Engineer: The target is a DUF2703 domain-containing protein.

Target sequence: MEIELLYTEDCPWYQTVLKYLEEIVKEKKLDIPVKMLKIKSDDDAVKHRFTGSPTARGNGQDIDFAAQEKEIVSMGCRLYLEGDKISNLPSKEMIRRAIESYIQGTSN

Starting minibinder: GNIEIVEIRQNNVRLAALEVLENIQKAWKKGKPEMKAILYRKEKDKKIIKEHKEYIEKQKKKFIKEQKIGMEVELEIRQEN

In silico complex, binder last:
């Protein structure tokens, strides 16, 4: 299992997402680092198929399962929709559910 | 000019709304006083198109108000043929 956090400095919400990722990795007793990937240019964004800051992925899959078909490459600040709530970052519960799904996908 | 024009090709209504809002943020950060979003849809059912436009307009108005964005934003839906 690989966990990546892609971000730009202009959108500071990645710091909270990193905190959530590290807490959940520890909570689930996964001995894996979070790979930090700073996106510095439009070319970097294209190379990594970056859909806005912050983006978190497990095994290349976006932790927001409802946004899997998002294809627009952007250096901008990404928004997340959970129910009717729009936020600058995914909730800790969205991240937890995604990581739990990745664990179950690899367990058998 | 002073008008940011963006074209959005997204058939998922929730993702389309988010793309409109993300572009509003981007244009506002650039200091643009106006934005026009042109959303291309493959949907042909007129009732569904109207419902989706109303949903996106609602999310747009709420976001602009909550974020205190002083930008005029026009949304146009075009059918992709």
């Amino acid at each position: 299992m690989e966990i990546e956090l892609l971000y730009t400095e202009d959108c500071p919400w990645y710091q909270t997402v990193l905190k959530y990722l590290e807490e959940i990795v520890k909570e689930k007793k996964l001995d894996i680092p979070v790979k930090m990937l700073k996106i510095k240019s439009d070319d970097d964004a294209v190379k990594h198929r970056f859909t806005g800051s912050p983006t978190a992925r497990g095994n290349g899959q976006d932790i927001d399962f409802a946004a899997q078909e998002k294809e627009i490459v952007s250096m901008g600040c990404r928004l997340y929709l959970e129910g009717d709530k729009i936020s600058n970052l995914p909730s800790k519960e969205m991240i937890r559910r995604a990581i739990e799904s990745y664990i179950q996908g690899t367990s058998n | 000019g002073n008008i940011e024009i963006v074209e959005i090709r997204q058939n998922n209504v929730r993702l389309a709304a988010l793309e409109v809002l993300e572009n509003i943020q981007k244009a506002w950060k650039k200091g643009k006083p106006e934005m026009k979003a042109i959303l291309y849809r493959k949907e042909k059912d007129k009732k569904i198109i109207k419902e989706h436009k109303e949903y996106i307009e609602k999310q747009k108005k709420k976001f602009i108000k909550e974020q205190k964005i002083g930008m005029e934003v026009e949304l146009e839906i075009r059918q992709e043929n």

Analyst: All structures and binding outcomes here are computed predictions, not laboratory measurements.

Engineer: Take Glu22Gln/Tyr55Ala. Binder Glu22, in helix 1, forms a salt bridge with target Lys70, lies against Arg78 and Leu79, and hydrogen-bonds to Leu79's backbone. Binder Tyr55, in helix 2, grazes target Leu81. Does this variant at least match the start?

Analyst: No, it is predicted to fall far short. No reliable bound arrangement emerges. Losing the charge facing target Lys70 may matter, but so may losing the tyrosine ring.

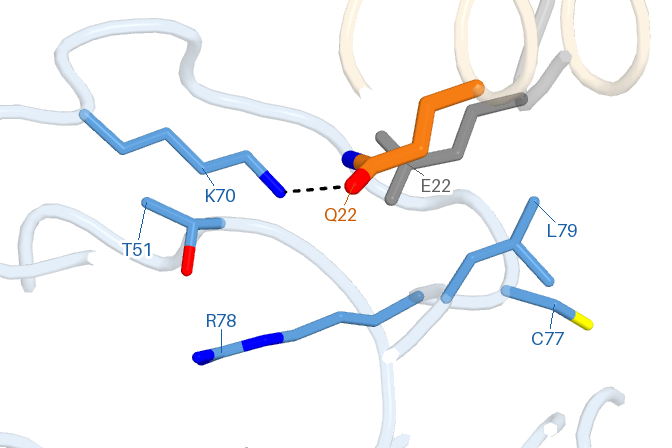
Glu22Gln, with the old side chain gray, the new one orange, and target residues including Lys70, Arg78 and Leu79 blue. Here and below, any dashes link polar atoms that lie close in one sampled model; a bond that most other predictions lack is treated as absent in the text.

Engineer: Could Glu22Leu/Phe63Met weaken the interaction? It replaces the same glutamate and a helix 2 ring resting on target Leu79.

Analyst: Yes, it is expected to weaken it greatly. The binder's placement becomes uncertain. Leucine cannot make glutamate's polar bonds and methionine lacks a flat ring, so either could be responsible.

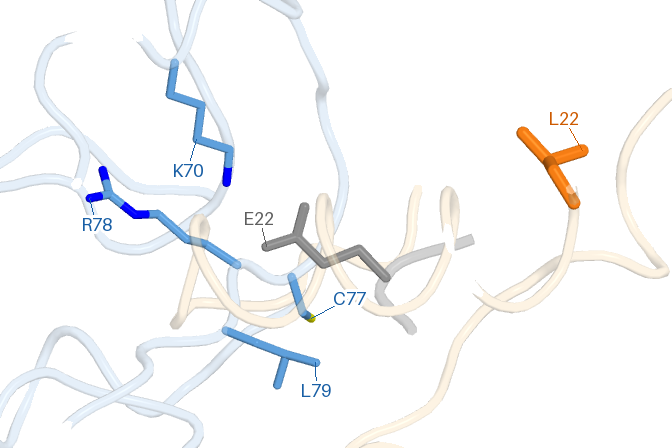
Glu22Leu overlaid on the earlier design's pose, near target Lys70, Arg78 and Leu79.

Engineer: Binder Leu15, in helix 1, contacts target Ala67 and Glu69, while binder Gln59, in helix 2, brushes target Ile86. What does Leu15Val/Gln59Met do to affinity?

Analyst: It raises predicted affinity, making this the best design so far. Val15 meets target Lys70, and Met59 covers target Asp84 and Ile86. Binder Lys58 gains a salt bridge to target Asp84, binder Leu18 reaches target Tyr80, and binder Arg14 moves its hydrogen bond from the backbone of target Gly83 to that of Leu81. Methionine plausibly suits the nonpolar Ile86, though neither change is isolated.

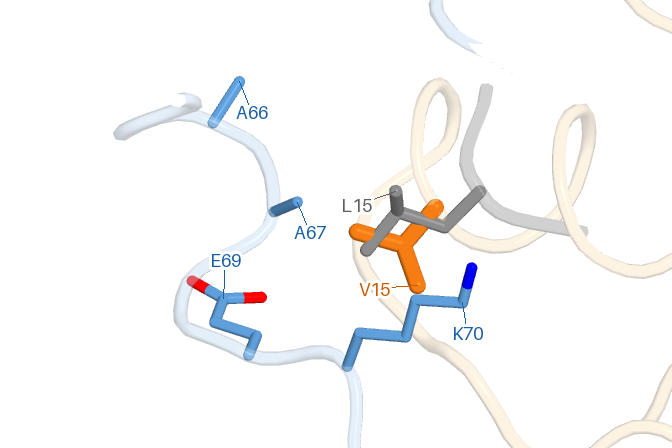
Leu15Val beside target Ala67, Glu69 and Lys70.

Engineer: Keeping both, add Lys60Ile/Lys62Arg in helix 2. Lys60 has no stable contact, and Lys62 leans on target Ile86. Does this variant retain less affinity?

Analyst: Yes, it is predicted to retain less. Ile60 makes no lasting contact, while Arg62 trades target Ile86 for Asp84, forming a salt bridge and a hydrogen bond to its backbone. Extra polar bonds apparently need not help.

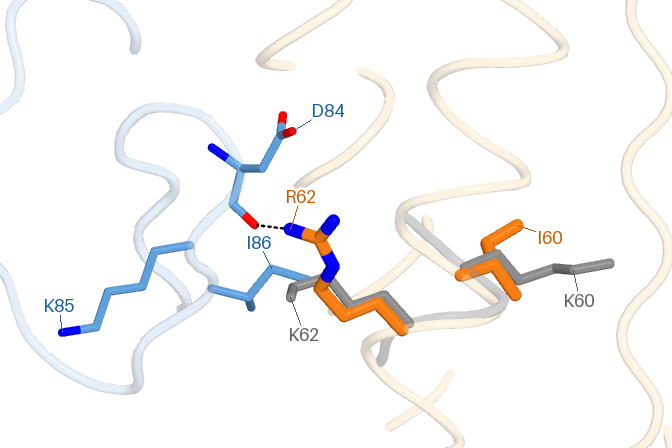
Lys60Ile/Lys62Arg with target Asp84, Lys85 and Ile86.

Engineer: Val15Ile/Glu66Arg alters the valine against target Lys70 and a helix 2 glutamate skimming target Ile86. I need something as good as the best design so far. Does it qualify?

Analyst: No, its predicted binding falls far short. With no dependable pose, I can only suggest crowding at binder position 15 or the charge reversal at 66.

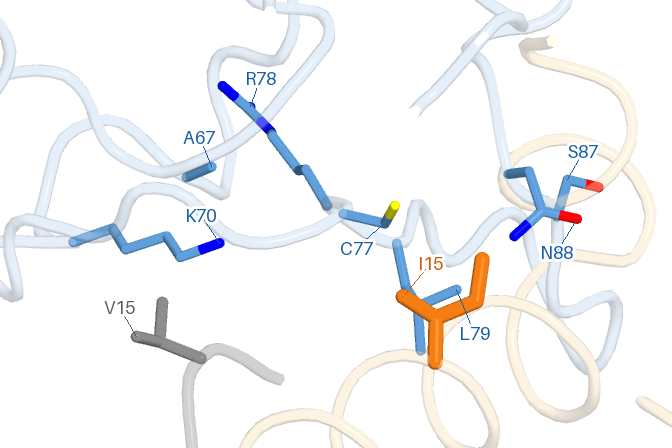
Val15Ile overlaid on the earlier design's pose, with target Ala67, Lys70 and Leu79.

Engineer: Could Gln10Gly/Glu22Tyr weaken binding? Gln10, in strand 1, lightly touches target Glu69 and Ile72, and Glu22 pairs with target Lys70.

Analyst: Yes, modelled binding weakens. Gly10 has no steady partner. Tyr22 contacts target Ile72 and Leu79 and keeps the bond to Leu79's backbone, but the salt bridge goes, as does binder Gln25's hydrogen bond to the backbone of target Cys77. Those losses may contribute, as may glycine's flexibility.

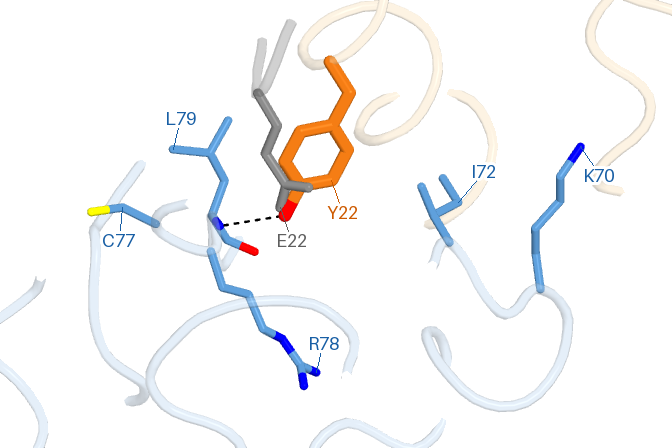
Glu22Tyr among target Lys70, Ile72, Cys77 and Leu79.

Engineer: Binder Arg14, in helix 1, touches target Ala66 and bonds to Leu81's backbone. Binder Phe63 now spans target Leu79 and Ile86. How does Arg14Val/Phe63Met affect affinity?

Analyst: It lowers predicted affinity sharply. No trustworthy complex appears. Valine cannot supply arginine's side-chain hydrogen bonds, but both variants containing Phe63Met fare badly, so the lost ring is also suspect.

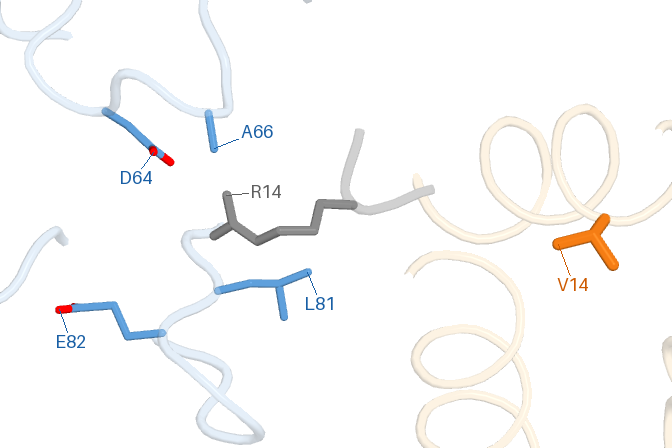
Arg14Val overlaid on the earlier design's pose, near target Ala66, Leu81 and Glu82.

Engineer: Binder Leu18, in helix 1, nestles against target Leu79, Tyr80 and Leu81. Binder Tyr55 just reaches target Leu81, Gly83 and Asp84. Does Leu18Ile/Tyr55Trp retain less affinity?

Analyst: No, predicted affinity is about the same, and neither change is carried forward. Ile18 keeps only target Leu81, which Trp55 also presses against. Binder Lys62 leaves target Ile86 for Asp84's backbone. A loss at binder position 18 might offset a gain at 55.

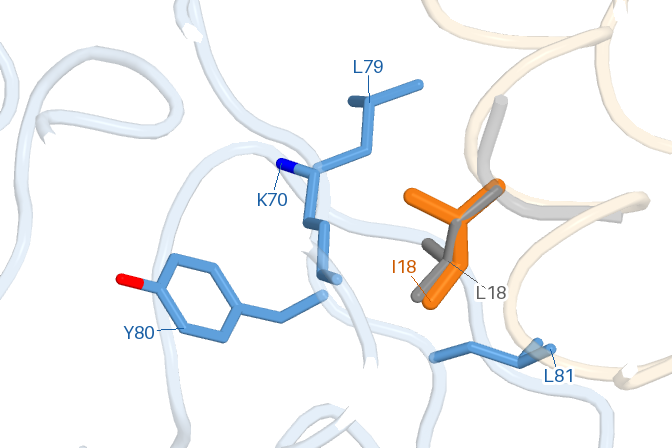
Leu18Ile facing target Leu79, Tyr80 and Leu81.

Engineer: Lys46Pro/Tyr55Trp replaces that lightly touching tyrosine and a helix 2 lysine without steady target contact. Is it at least as good as the best design so far?

Analyst: Yes, it is predicted to surpass it, and both changes stay. Trp55 hydrogen-bonds to target Asp84, presumably through its ring NH. Pro46 has no stable contact but could reshape the helix, so credit remains uncertain.

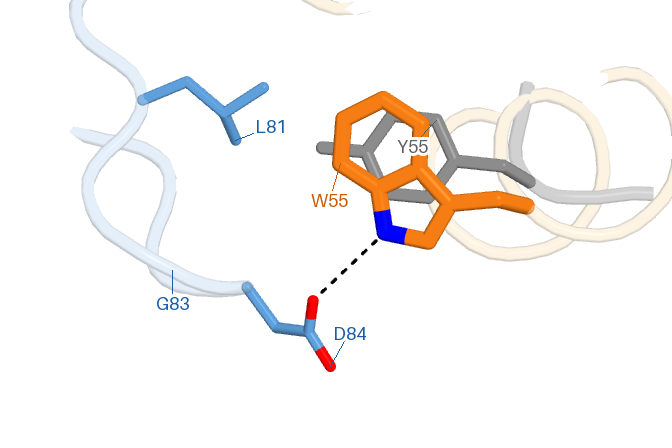
Tyr55Trp beside target Leu81, Gly83 and Asp84.

Engineer: Could Glu54Lys/Lys62Arg weaken the interaction? Glu54, in helix 2, has no regular target partner, and Lys62 still rests on target Ile86.

Analyst: Yes, it is expected to weaken it. Lys54 remains unengaged, and Arg62 leaves target Ile86 to bond with Asp84's backbone. Arginine may fit this edge poorly, though the charge reversal could also count.

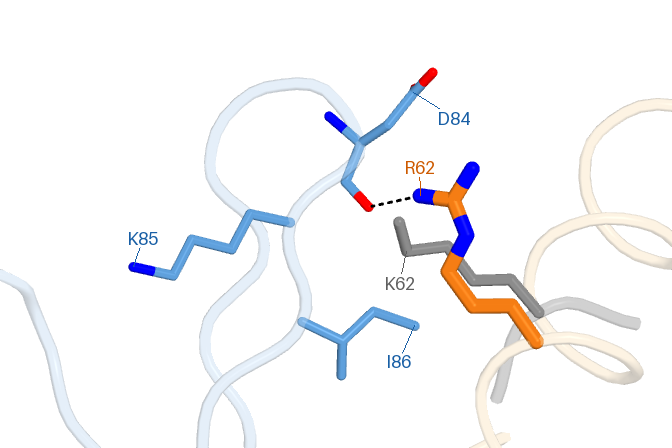
Lys62Arg near target Asp84, Lys85 and Ile86.

Engineer: What does Pro33Lys/Lys62Arg do to affinity? It changes that same lysine and a loop proline with no consistent target contact.

Analyst: It lowers computed affinity. Lys33 finds no steady partner, and Arg62 again turns to target Asp84. Lys62Arg loses ground alongside three different changes, making it the likely cause, although it never appears alone.

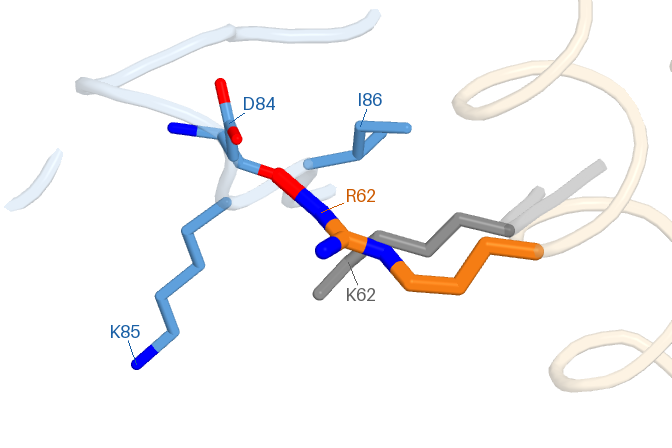
Lys62Arg alongside target Asp84, Lys85 and Ile86.

Engineer: Lys62Met/Glu66Ile makes two neighbours of target Ile86 nonpolar, the lysine lying on it and the glutamate grazing it. Does this variant retain less affinity?

Analyst: Yes, far less in the prediction. There is no reliable pose from which to read contacts. The lost charges may support the helix or its orientation.

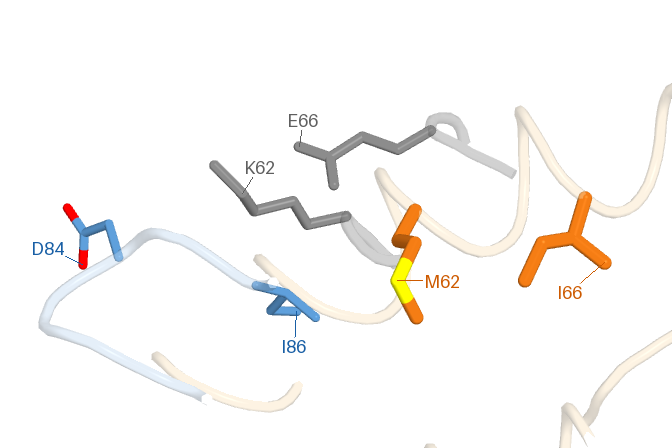
Lys62Met/Glu66Ile with target Asp84 and Ile86.

Engineer: Arg14Ala/Glu19Ala shortens two helix 1 residues. Arg14 engages target Ala66 and Leu81's backbone, and Glu19 brushes target Ile72. Does it match the best design so far?

Analyst: No, it is predicted to fall far short. Ala14 only grazes target Leu81, and Ala19 has no lasting contact. Losing arginine's reach and hydrogen bond would fit the Arg14Val variant too, but Glu19 may also matter.

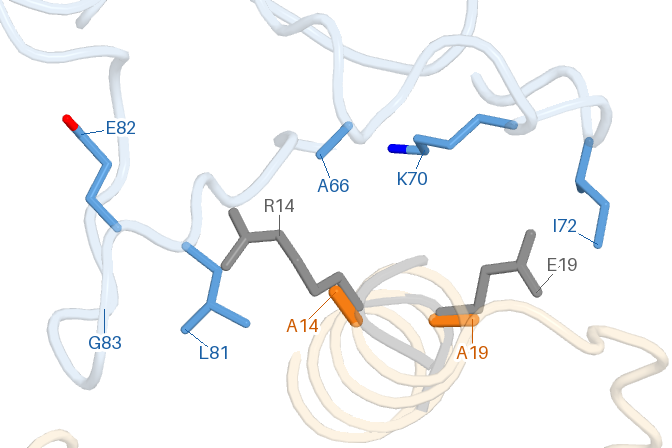
Arg14Ala/Glu19Ala with target Ala66, Ile72 and Leu81.

Engineer: Could Ala17Leu/Asn23Ser, also in helix 1, weaken binding? Ala17 scarcely reaches target Leu81, and Asn23 has no stable contact.

Analyst: Unlikely; it is predicted to strengthen it, so both changes are kept. Their own contacts don't explain why, being essentially unchanged. Elsewhere, binder Ile8 and Glu19 settle against target Ile72, while binder Lys58 and Lys62 release target Asp84 and Ile86, respectively. The binder may sit a little differently.

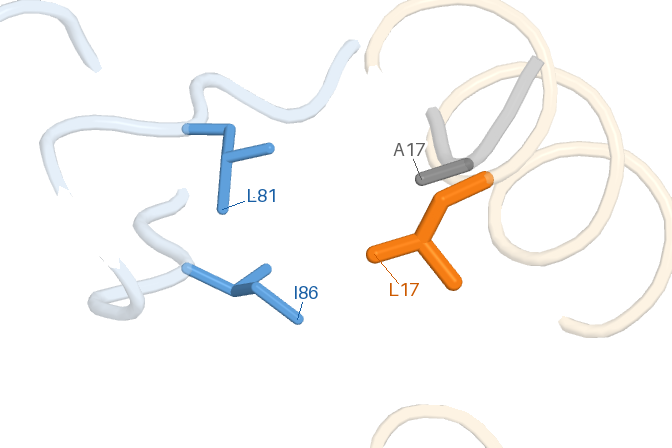
Ala17Leu near target Leu81 and Ile86.

Engineer: Binder Glu22 still holds target Lys70, Arg78 and Leu79. Binder Gln25, a helical turn away, bonds to target Cys77's backbone and touches Leu79. What does Glu22Ala/Gln25Tyr do to affinity?

Analyst: It lowers predicted affinity greatly. Ala22 merely skims target Leu79, and Tyr25 skims target Trp13 and Cys77. The salt bridge and both backbone bonds vanish, probably freeing helix 1 from this target loop.

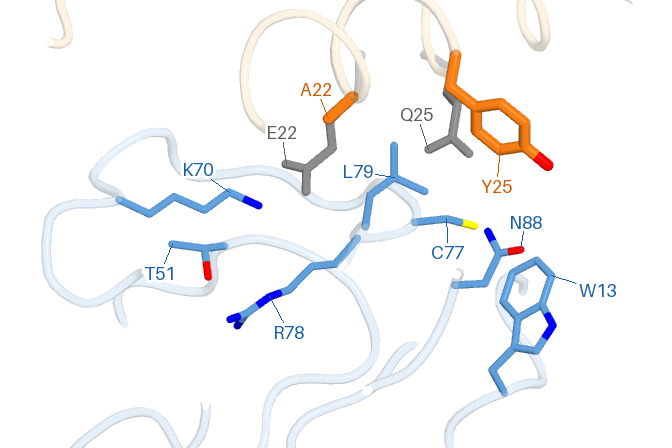
Glu22Ala/Gln25Tyr with target Trp13, Lys70, Cys77 and Leu79.

Engineer: Binder Gln10 now hydrogen-bonds to target Glu69's backbone, and binder Phe63 covers target Leu79 and Ile86. Does Gln10Glu/Phe63Asn retain less affinity?

Analyst: Yes, it is predicted to retain much less. Both new residues make only glancing contacts. Binder Asn12 and Val15 lose target Glu69, and binder Ile8 loses target Ile72. Target Glu69 and Glu71 may repel the added negative charge, while small, polar asparagine probably suits the nonpolar patch poorly.

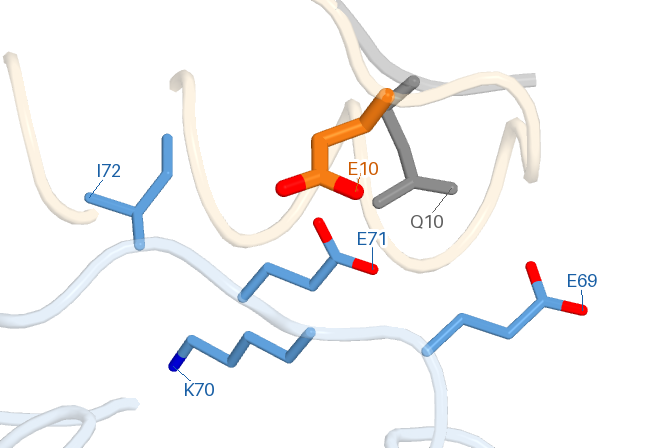
Gln10Glu beside target Glu69, Lys70, Glu71 and Ile72.

Engineer: Which design is best overall?

Analyst: The one carrying Leu15Val/Ala17Leu/Asn23Ser/Lys46Pro/Tyr55Trp/Gln59Met. It is predicted to bind far better than the start, with a confidently modelled interface.

Final sequence: GNIEIVEIRQNNVRVALLEVLESIQKAWKKGKPEMKAILYRKEKDPKIIKEHKEWIEKMKKKFIKEQKIGMEVELEIRQEN

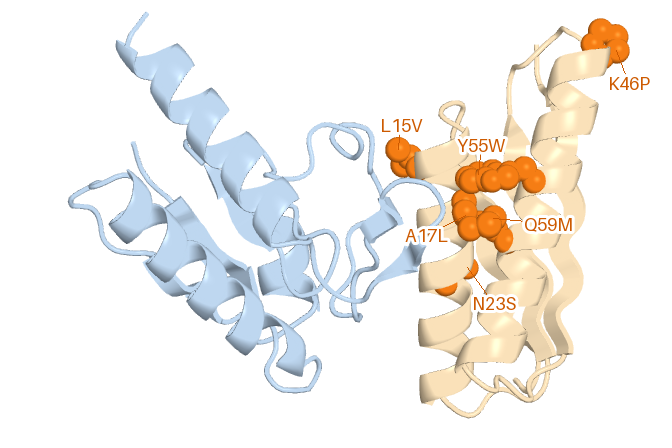
The final complex, with the target pale blue, the binder pale orange, and side chains differing from the start as orange spheres.

Engineer: What does this target want from a binder?

Analyst: The predictions favor nonpolar cover over target Leu79, Leu81 and Ile86, supplied by binder Leu18, Leu21, Trp55, Met59 and Phe63.

Around that patch, they favor polar side chains that reach the target's backbone: binder Arg14 to target Gly83, binder Gln25 to target Cys77, and binder Glu22 to target Leu79, with its charge also pairing with target Lys70. Along the target loop from Glu69 to Ile72, binder Gln10, Asn12 and Glu19 provide hydrogen bonds, while binder Ile8 and Val15 add packing.

They disfavor variants that replace binder Glu22, Arg14 or Phe63, put arginine or methionine at 62, or swap Glu66 for arginine or isoleucine. Because every variant carries two changes, each preference at a single position remains an inference.